Designing a minibinder against ribosomal protein uL30

The target was large ribosomal subunit protein uL30 from Methanosphaera stadtmanae.

Target sequence: MYAIIRIRGRTGIKKNIADTLDMLNLTRISHAVVIPETPSYKGMLQKAKDYITWGEVSEDTFKLLVSERGRLPGNKRVTDEYVKENTDYDSVEALAVAIYNEETTLKDSGLKPLFRLNPPRKGYENTKKTFVEGGSLGYRSEEINELLEKMI

Starting binder sequence: QSPADVYDEMILKGKIDPEELLRLIKKMFEASGYSEELREQIDDIADEAEDYAKKYPENGEEVTAAAKELRELIENN

All structures here were computed, so every effect on binding is a prediction rather than a measurement.

1. The first candidate, Asp8Trp in the binder's first helix, came out far behind the starting design in the prediction. Asp8 had formed a salt bridge with the target's Arg28, and with tryptophan there the binder could not be placed reliably. Trading a small acid for a bulky, neutral ring probably cost a useful charge pairing. The starting design remained the current lead.

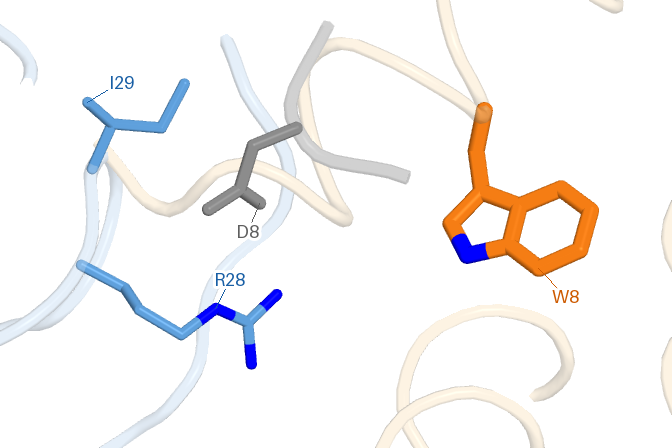
Asp8Trp is laid onto the earlier pose near target Arg28 and Ile29, with the old side chain gray, the new one orange and target residues blue. Throughout, dashed lines are the polar contacts of just the one model drawn; the discussion ignores those that don't recur across predictions.

2. One turn along that helix, Ile11Arg came out ahead and became the current lead. Isoleucine had rested against the target's Pro119. Arginine kept that contact and added a hydrogen bond to the backbone of target Leu117, while the binder's Leu12 gained contact with target Pro119 and Tyr124. These gains apparently outweighed both the nearby positive charge of target Arg28 and a lost hydrogen bond from binder Tyr56 to the Pro119 backbone.

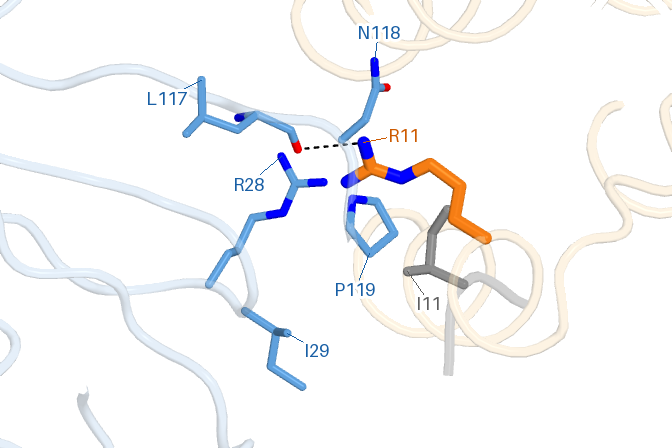
Ile11Arg is shown with target Arg28, Ile29, Leu117, Asn118 and Pro119.

3. Arg11Lys fell far behind the current lead. The charge was unchanged, yet no dependable binding arrangement emerged. Arginine's flat guanidinium group reaches farther and has more hydrogen bond donors than lysine's amine, which may be why it better suited the backbone of target Leu117.

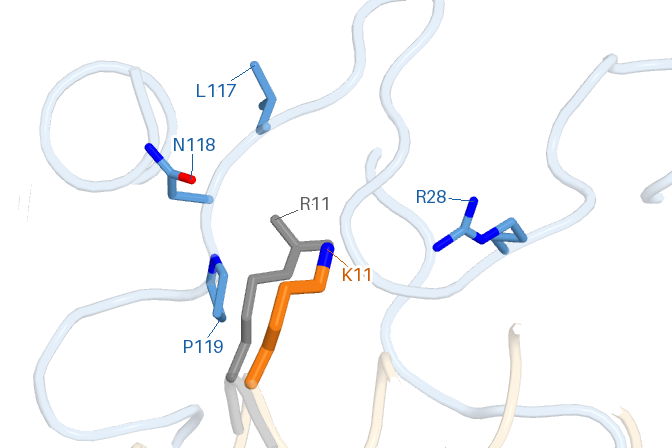
Arg11Lys appears beside target Arg28, Leu117, Asn118 and Pro119.

4. At the next position, Leu12Val landed far behind in the prediction. Leucine had nestled against the target's Ile29, Pro119 and Tyr124, whereas the valine version had no clear placement. Valine is also hydrophobic, but it may be too short to span this patch, and it favors helices less.

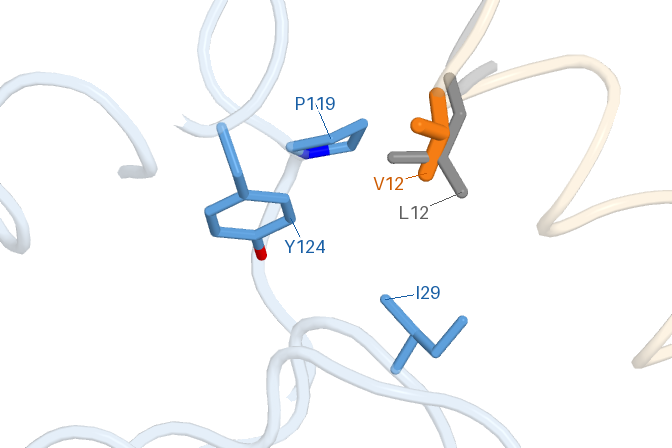
Leu12Val is drawn with target Ile29, Pro119 and Tyr124.

5. Pairing Asp8Trp with Tyr52Ser, in the third helix, left the candidate a long way behind. Binder Tyr52 had only grazed target Asn118, while Asp8 had paired with target Arg28. The new complex was too uncertain to interpret. Since Asp8Trp alone had already caused a large setback in the starting design, little could be learned about the serine.

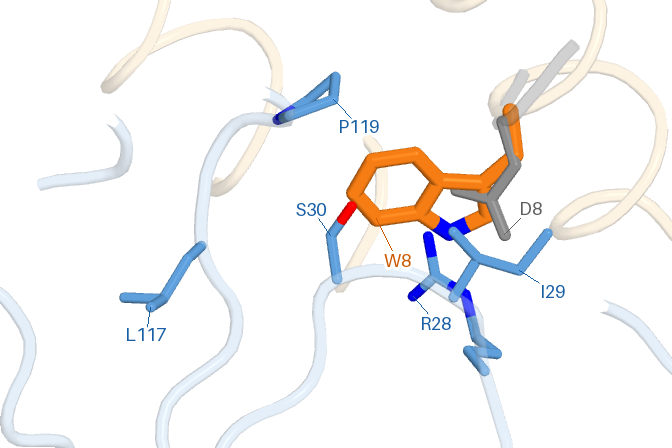
Asp8Trp is overlaid on the earlier pose among target Arg28, Ile29, Ser30, Leu117 and Pro119.

6. With Arg11Phe, the design again came out far behind, and its position on the target was unresolved. A phenyl ring could in principle lie against target Pro119, but it cannot supply arginine's hydrogen bond to the target's Leu117 backbone. Its rigid bulk may also have fitted poorly.

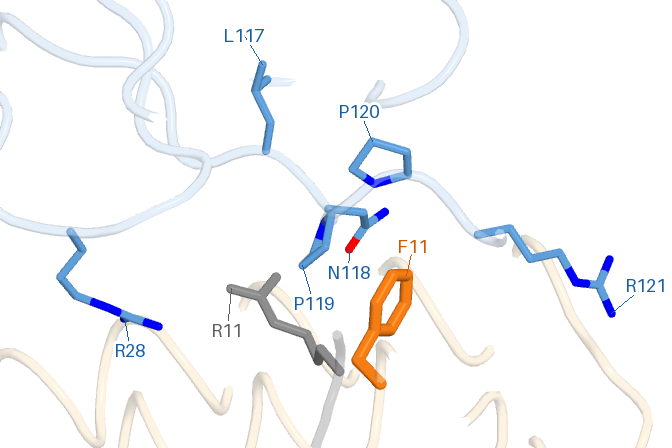
Arg11Phe is shown near target Arg28 and the stretch from Leu117 to Arg121.

7. The prediction put Lys55Gln, at the end of the third helix, far behind. Lysine had lain against the target's Asn118 and Ile152 and donated a hydrogen bond to the backbone of its Lys150. Glutamine gave no trustworthy complex. Being shorter and neutral, it was perhaps less able to engage this end of the target chain.

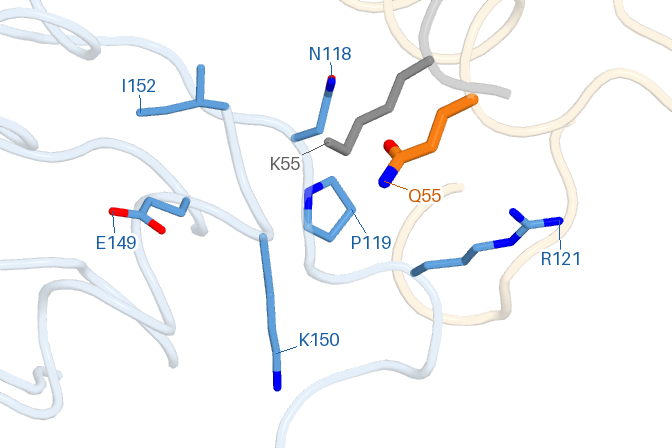
Lys55Gln appears with target residues including Asn118, Lys150 and Ile152.

8. Asp44Ser, earlier in the same helix, also finished far behind. Aspartate had formed salt bridges with the target's Lys112 and Arg116 and a hydrogen bond with its Asn75. Serine can form hydrogen bonds but offers no negative charge to those basic neighbors, a plausible reason why the model found no convincing fit.

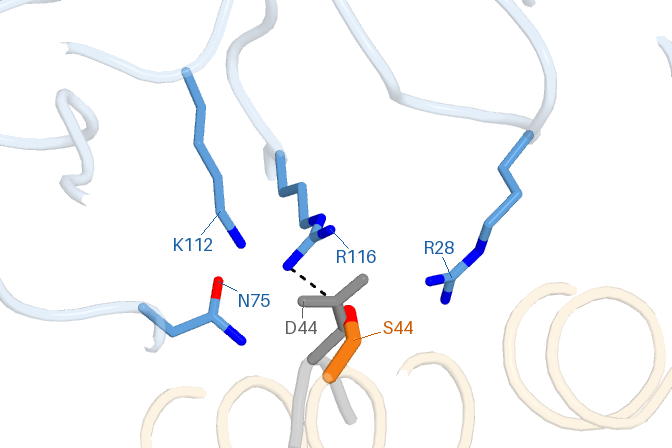
Asp44Ser is drawn among target Arg28, Asn75, Lys112 and Arg116.

9. Together, Pro18Gly and Asp51Ser came out ahead, and both swaps entered the current lead. Binder position 18, in the second helix, had no lasting contact with the target before or after. In the third helix, Asp51 had formed salt bridges with target Arg69, Arg71 and Arg77, whereas serine only brushed the surface. Elsewhere, the binder's Tyr52 gained a backbone hydrogen bond with target Asn118, its Asp5 settled against target Arg10, and its Lys55 met target Met151. Giving up salt bridges could therefore accompany a predicted improvement, though neither swap could be credited alone.

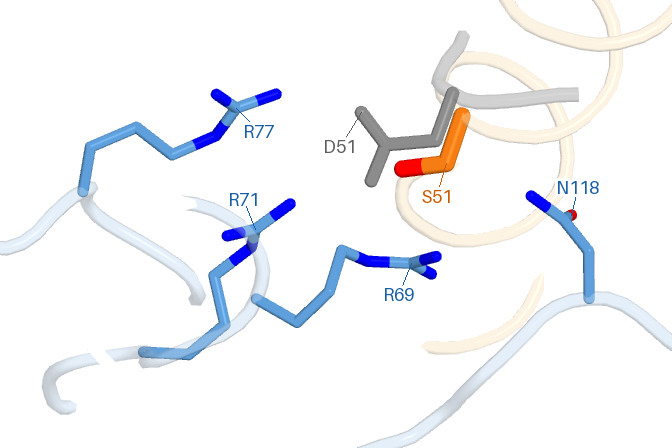
Asp51Ser is shown with target Arg69, Arg71, Arg77 and Asn118.

10. A candidate carrying Tyr52Arg and Lys55Arg dropped far behind and could not be positioned with any certainty. Binder Tyr52 had made a backbone hydrogen bond with target Asn118, and Lys55 had bonded to the backbone of target Lys150 and Ile152. Extra positive charge may have been unwelcome on this arginine-rich surface, but the two effects were not separated.

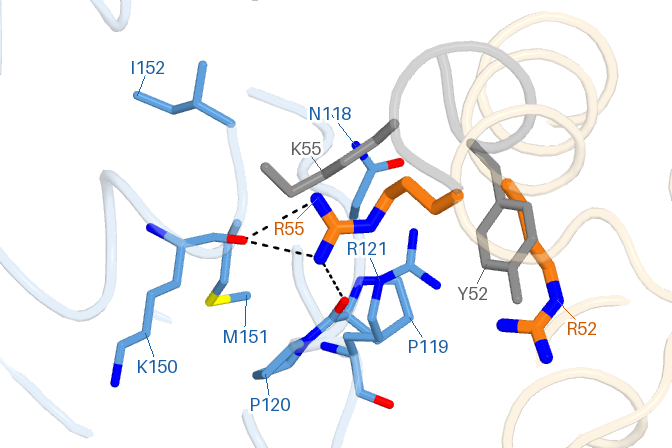
Tyr52Arg and Lys55Arg appear beside target Asn118 to Arg121 and Lys150 to Ile152.

11. Asp47Gln, in the middle of the third helix, came out far behind. Aspartate had sat against the target's Arg71 and Asn75, forming salt bridges with its Arg71 and Arg116. The neutral amide yielded no reliable arrangement. Lost charge, added length or both could have been responsible.

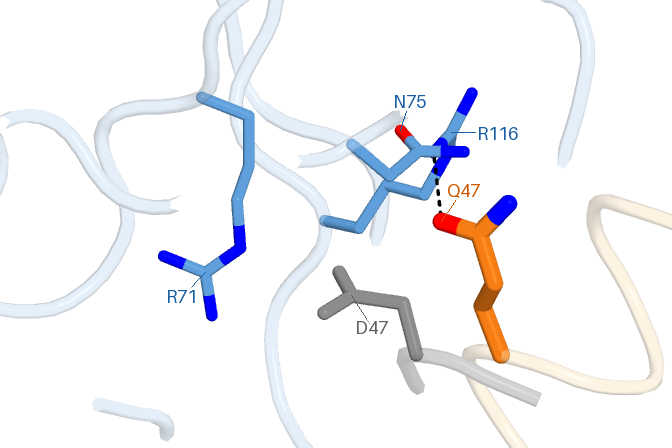
Asp47Gln is drawn with target Arg71, Asn75 and Arg116.

12. Back in the first helix, Tyr7Met put the design far behind in the prediction. Tyrosine had made only glancing contact with target Arg28, so the interface did not explain why the placement became doubtful. The ring may instead have supported the binder's own fold.

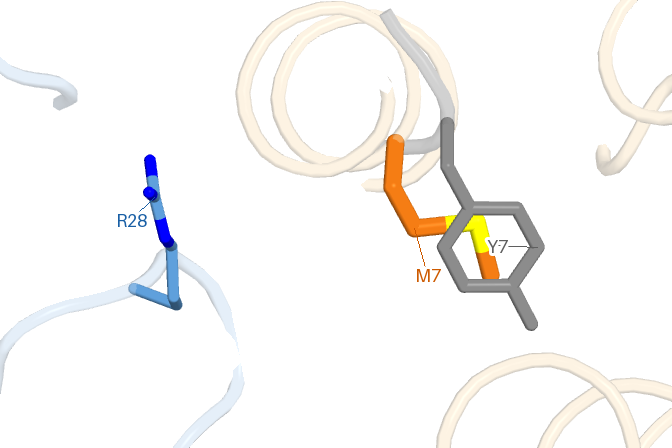
Tyr7Met is shown beside target Arg28.

13. Arg11Val came out behind, though not by a large margin. Like the original isoleucine, valine touched target Pro119 without hydrogen bonding to target Leu117. The binder's Leu12 also lost contact with target Ile29 and Tyr124, and a new hydrogen bond from binder Ser51 to target Arg69 evidently did not compensate. Branched aliphatic residues seemed sufficient to keep the binder in place, while arginine offered something more.

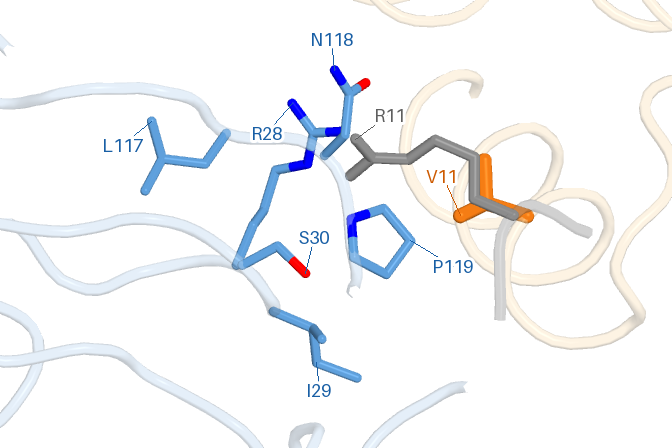
Arg11Val appears with target Arg28 to Ser30 and Leu117 to Pro119.

14. Combining Asp8Ser with Glu58Tyr sent the candidate far behind, with no well-defined complex. Both swaps removed an acid from a salt bridge: Asp8 had paired with target Arg28, and Glu58, in the fourth helix, with target Arg121. Poorer charge matching was a likely cause, although each swap's share was unknown.

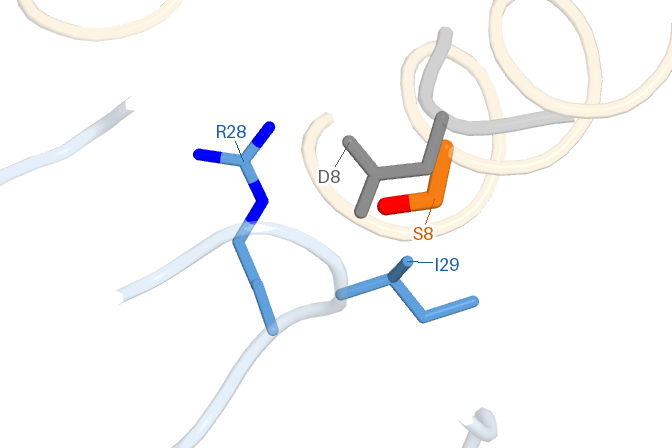
Asp8Ser is laid onto the earlier pose beside target Arg28 and Ile29.

15. Asp47Gly with Ser51Thr likewise ended far behind, and the binding geometry was unclear. Glycine removed the acid that had paired with target Arg71 and Arg116, and it tends to loosen helices. Threonine added a branch where serine had skimmed target Arg69, Arg71 and Asn118. Either change might have hurt.

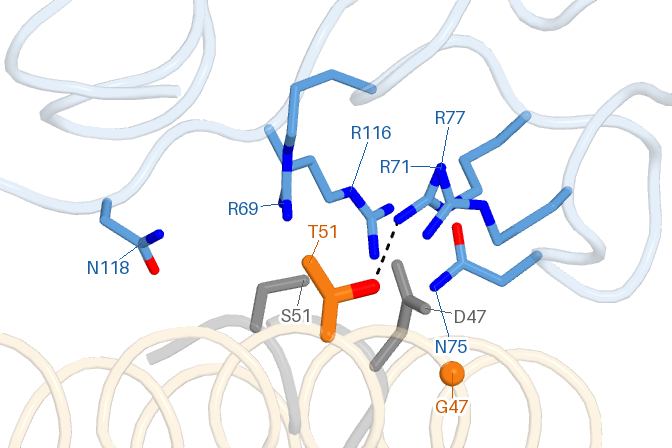
Asp47Gly and Ser51Thr are drawn with target Arg69, Arg71, Asn75, Arg77, Arg116 and Asn118.

16. The charge reversal Lys55Asp came out far behind the current lead. Lysine had donated hydrogen bonds to the backbone of target Lys150 and Ile152, while aspartate produced no credible placement. A short acid cannot donate to backbone carbonyls, which suggested that local partners mattered more here than the site's overall positive charge.

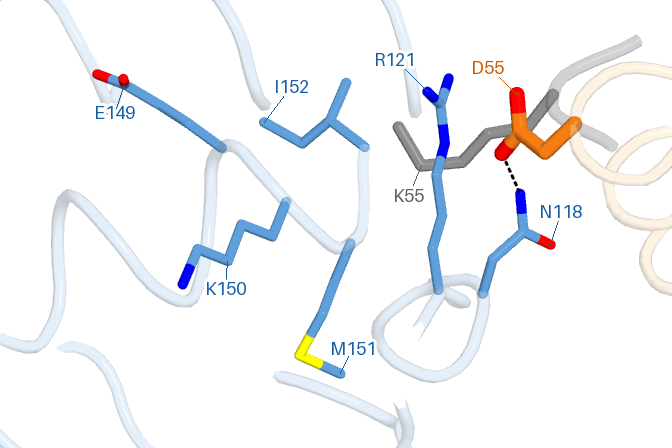
Lys55Asp is shown near target Asn118, Arg121 and Glu149 to Ile152.

17. When Asp47Glu was joined to Ser51Thr, the prediction placed the pair far behind. Glutamate preserved the charge that had faced target Arg71 and Arg116, yet the binder found no assured position. Both side chains had grown, one helical turn apart, so crowding was possible, but neither could be singled out.

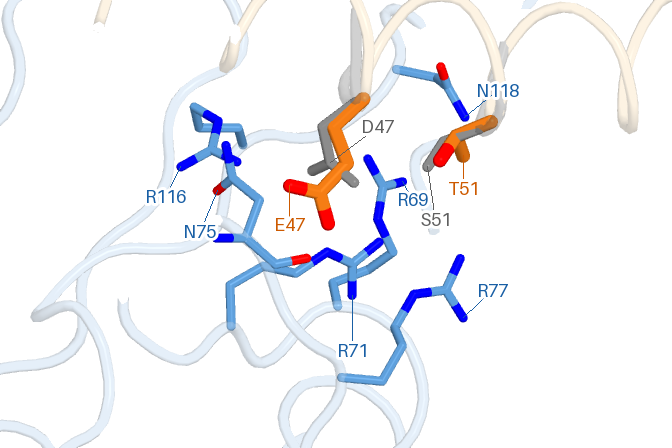
Asp47Glu and Ser51Thr are overlaid on the earlier pose near target residues including Arg69, Arg71, Asn75 and Arg116.

18. Leu38Val, early in the third helix, moved ahead in the prediction and was carried into the current lead. Neither residue had a persistent contact with the target. Elsewhere, binder Arg11 gained a hydrogen bond to the backbone of target Ile29, and binder Lys55 to that of target Glu149, while packing against target Arg10 and Met151 was lost. The benefit was presumably indirect, perhaps through a small shift between the binder's helices.

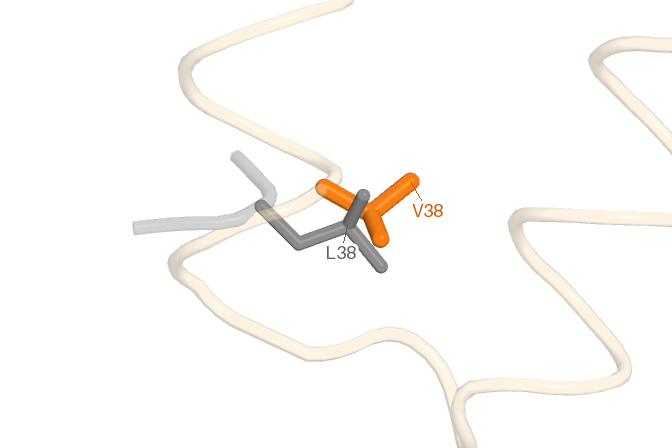
Leu38Val is shown with no target residue near enough to draw.

19. On its own, Asp47Glu came out far behind. Glutamate kept aspartate's contacts with target Arg71 and Asn75, and even formed a salt bridge with target Arg116 that Asp47 lacked in the current lead. However, the binder's Arg11 lost its hydrogen bond to target Ile29, its Leu12 parted from target Pro119, and its Tyr56 from target Asn118. The longer side chain may have satisfied its neighbors at the expense of the wider fit.

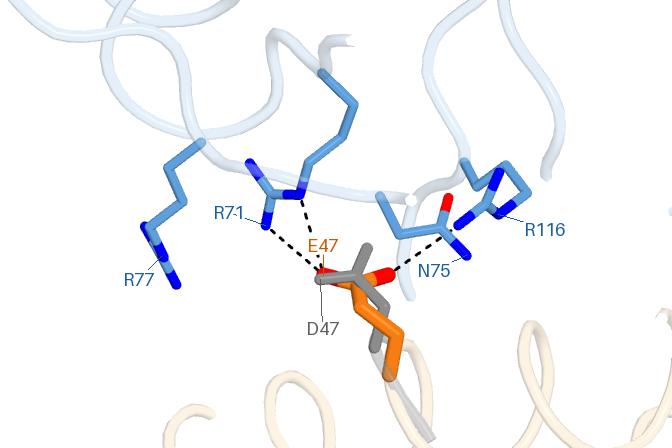
Asp47Glu appears with target Arg71, Asn75, Arg77 and Arg116.

The best design overall was candidate 18, which carried Ile11Arg, Pro18Gly, Leu38Val and Asp51Ser. It came out far ahead of the start in the prediction, with a confidently modeled interface.

Final binder sequence: QSPADVYDEMRLKGKIDGEELLRLIKKMFEASGYSEEVREQIDDIADEAESYAKKYPENGEEVTAAAKELRELIENN

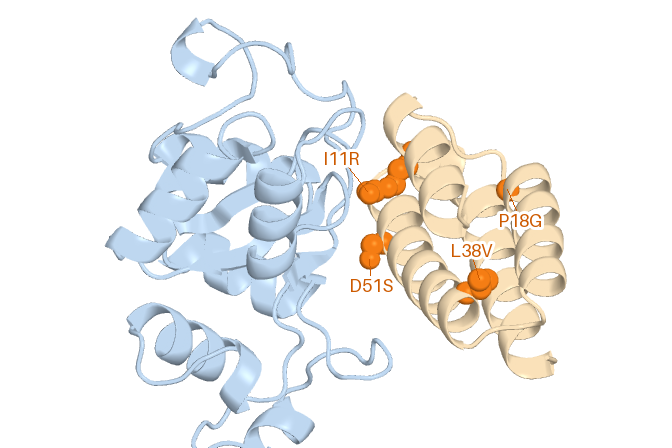
The whole final complex is shown with the target pale blue, the binder pale orange and the side chains that differ from the start as orange spheres.

Against this target, the predictions favored a binder whose acids met the basic surface at particular places. Binder Asp8 faced target Arg28, Asp44 faced target Lys112 and Arg116, and Asp47 faced target Arg71, where even glutamate was a poor substitute. The binder's Asp5, Glu48 and Glu58 made further salt bridges, though none was tested alone. An acid was not required everywhere, since serine served at binder position 51, introduced alongside Gly18.

The predictions also favored long hydrogen bond donors reaching the target's backbone, specifically arginine at binder position 11 and lysine at 55. Packing came from binder Leu12 against target Ile29 and Pro119, and from binder Tyr52 and Tyr56 around target Asn118. With little or no direct contact, tyrosine was preferred at binder position 7 and valine at 38. The swaps to avoid, by these predictions, were those that removed the binder's acids at 8, 44 or 47, lengthened Asp47, shortened Leu12, or replaced Arg11 or Lys55, even with a residue that looked chemically close.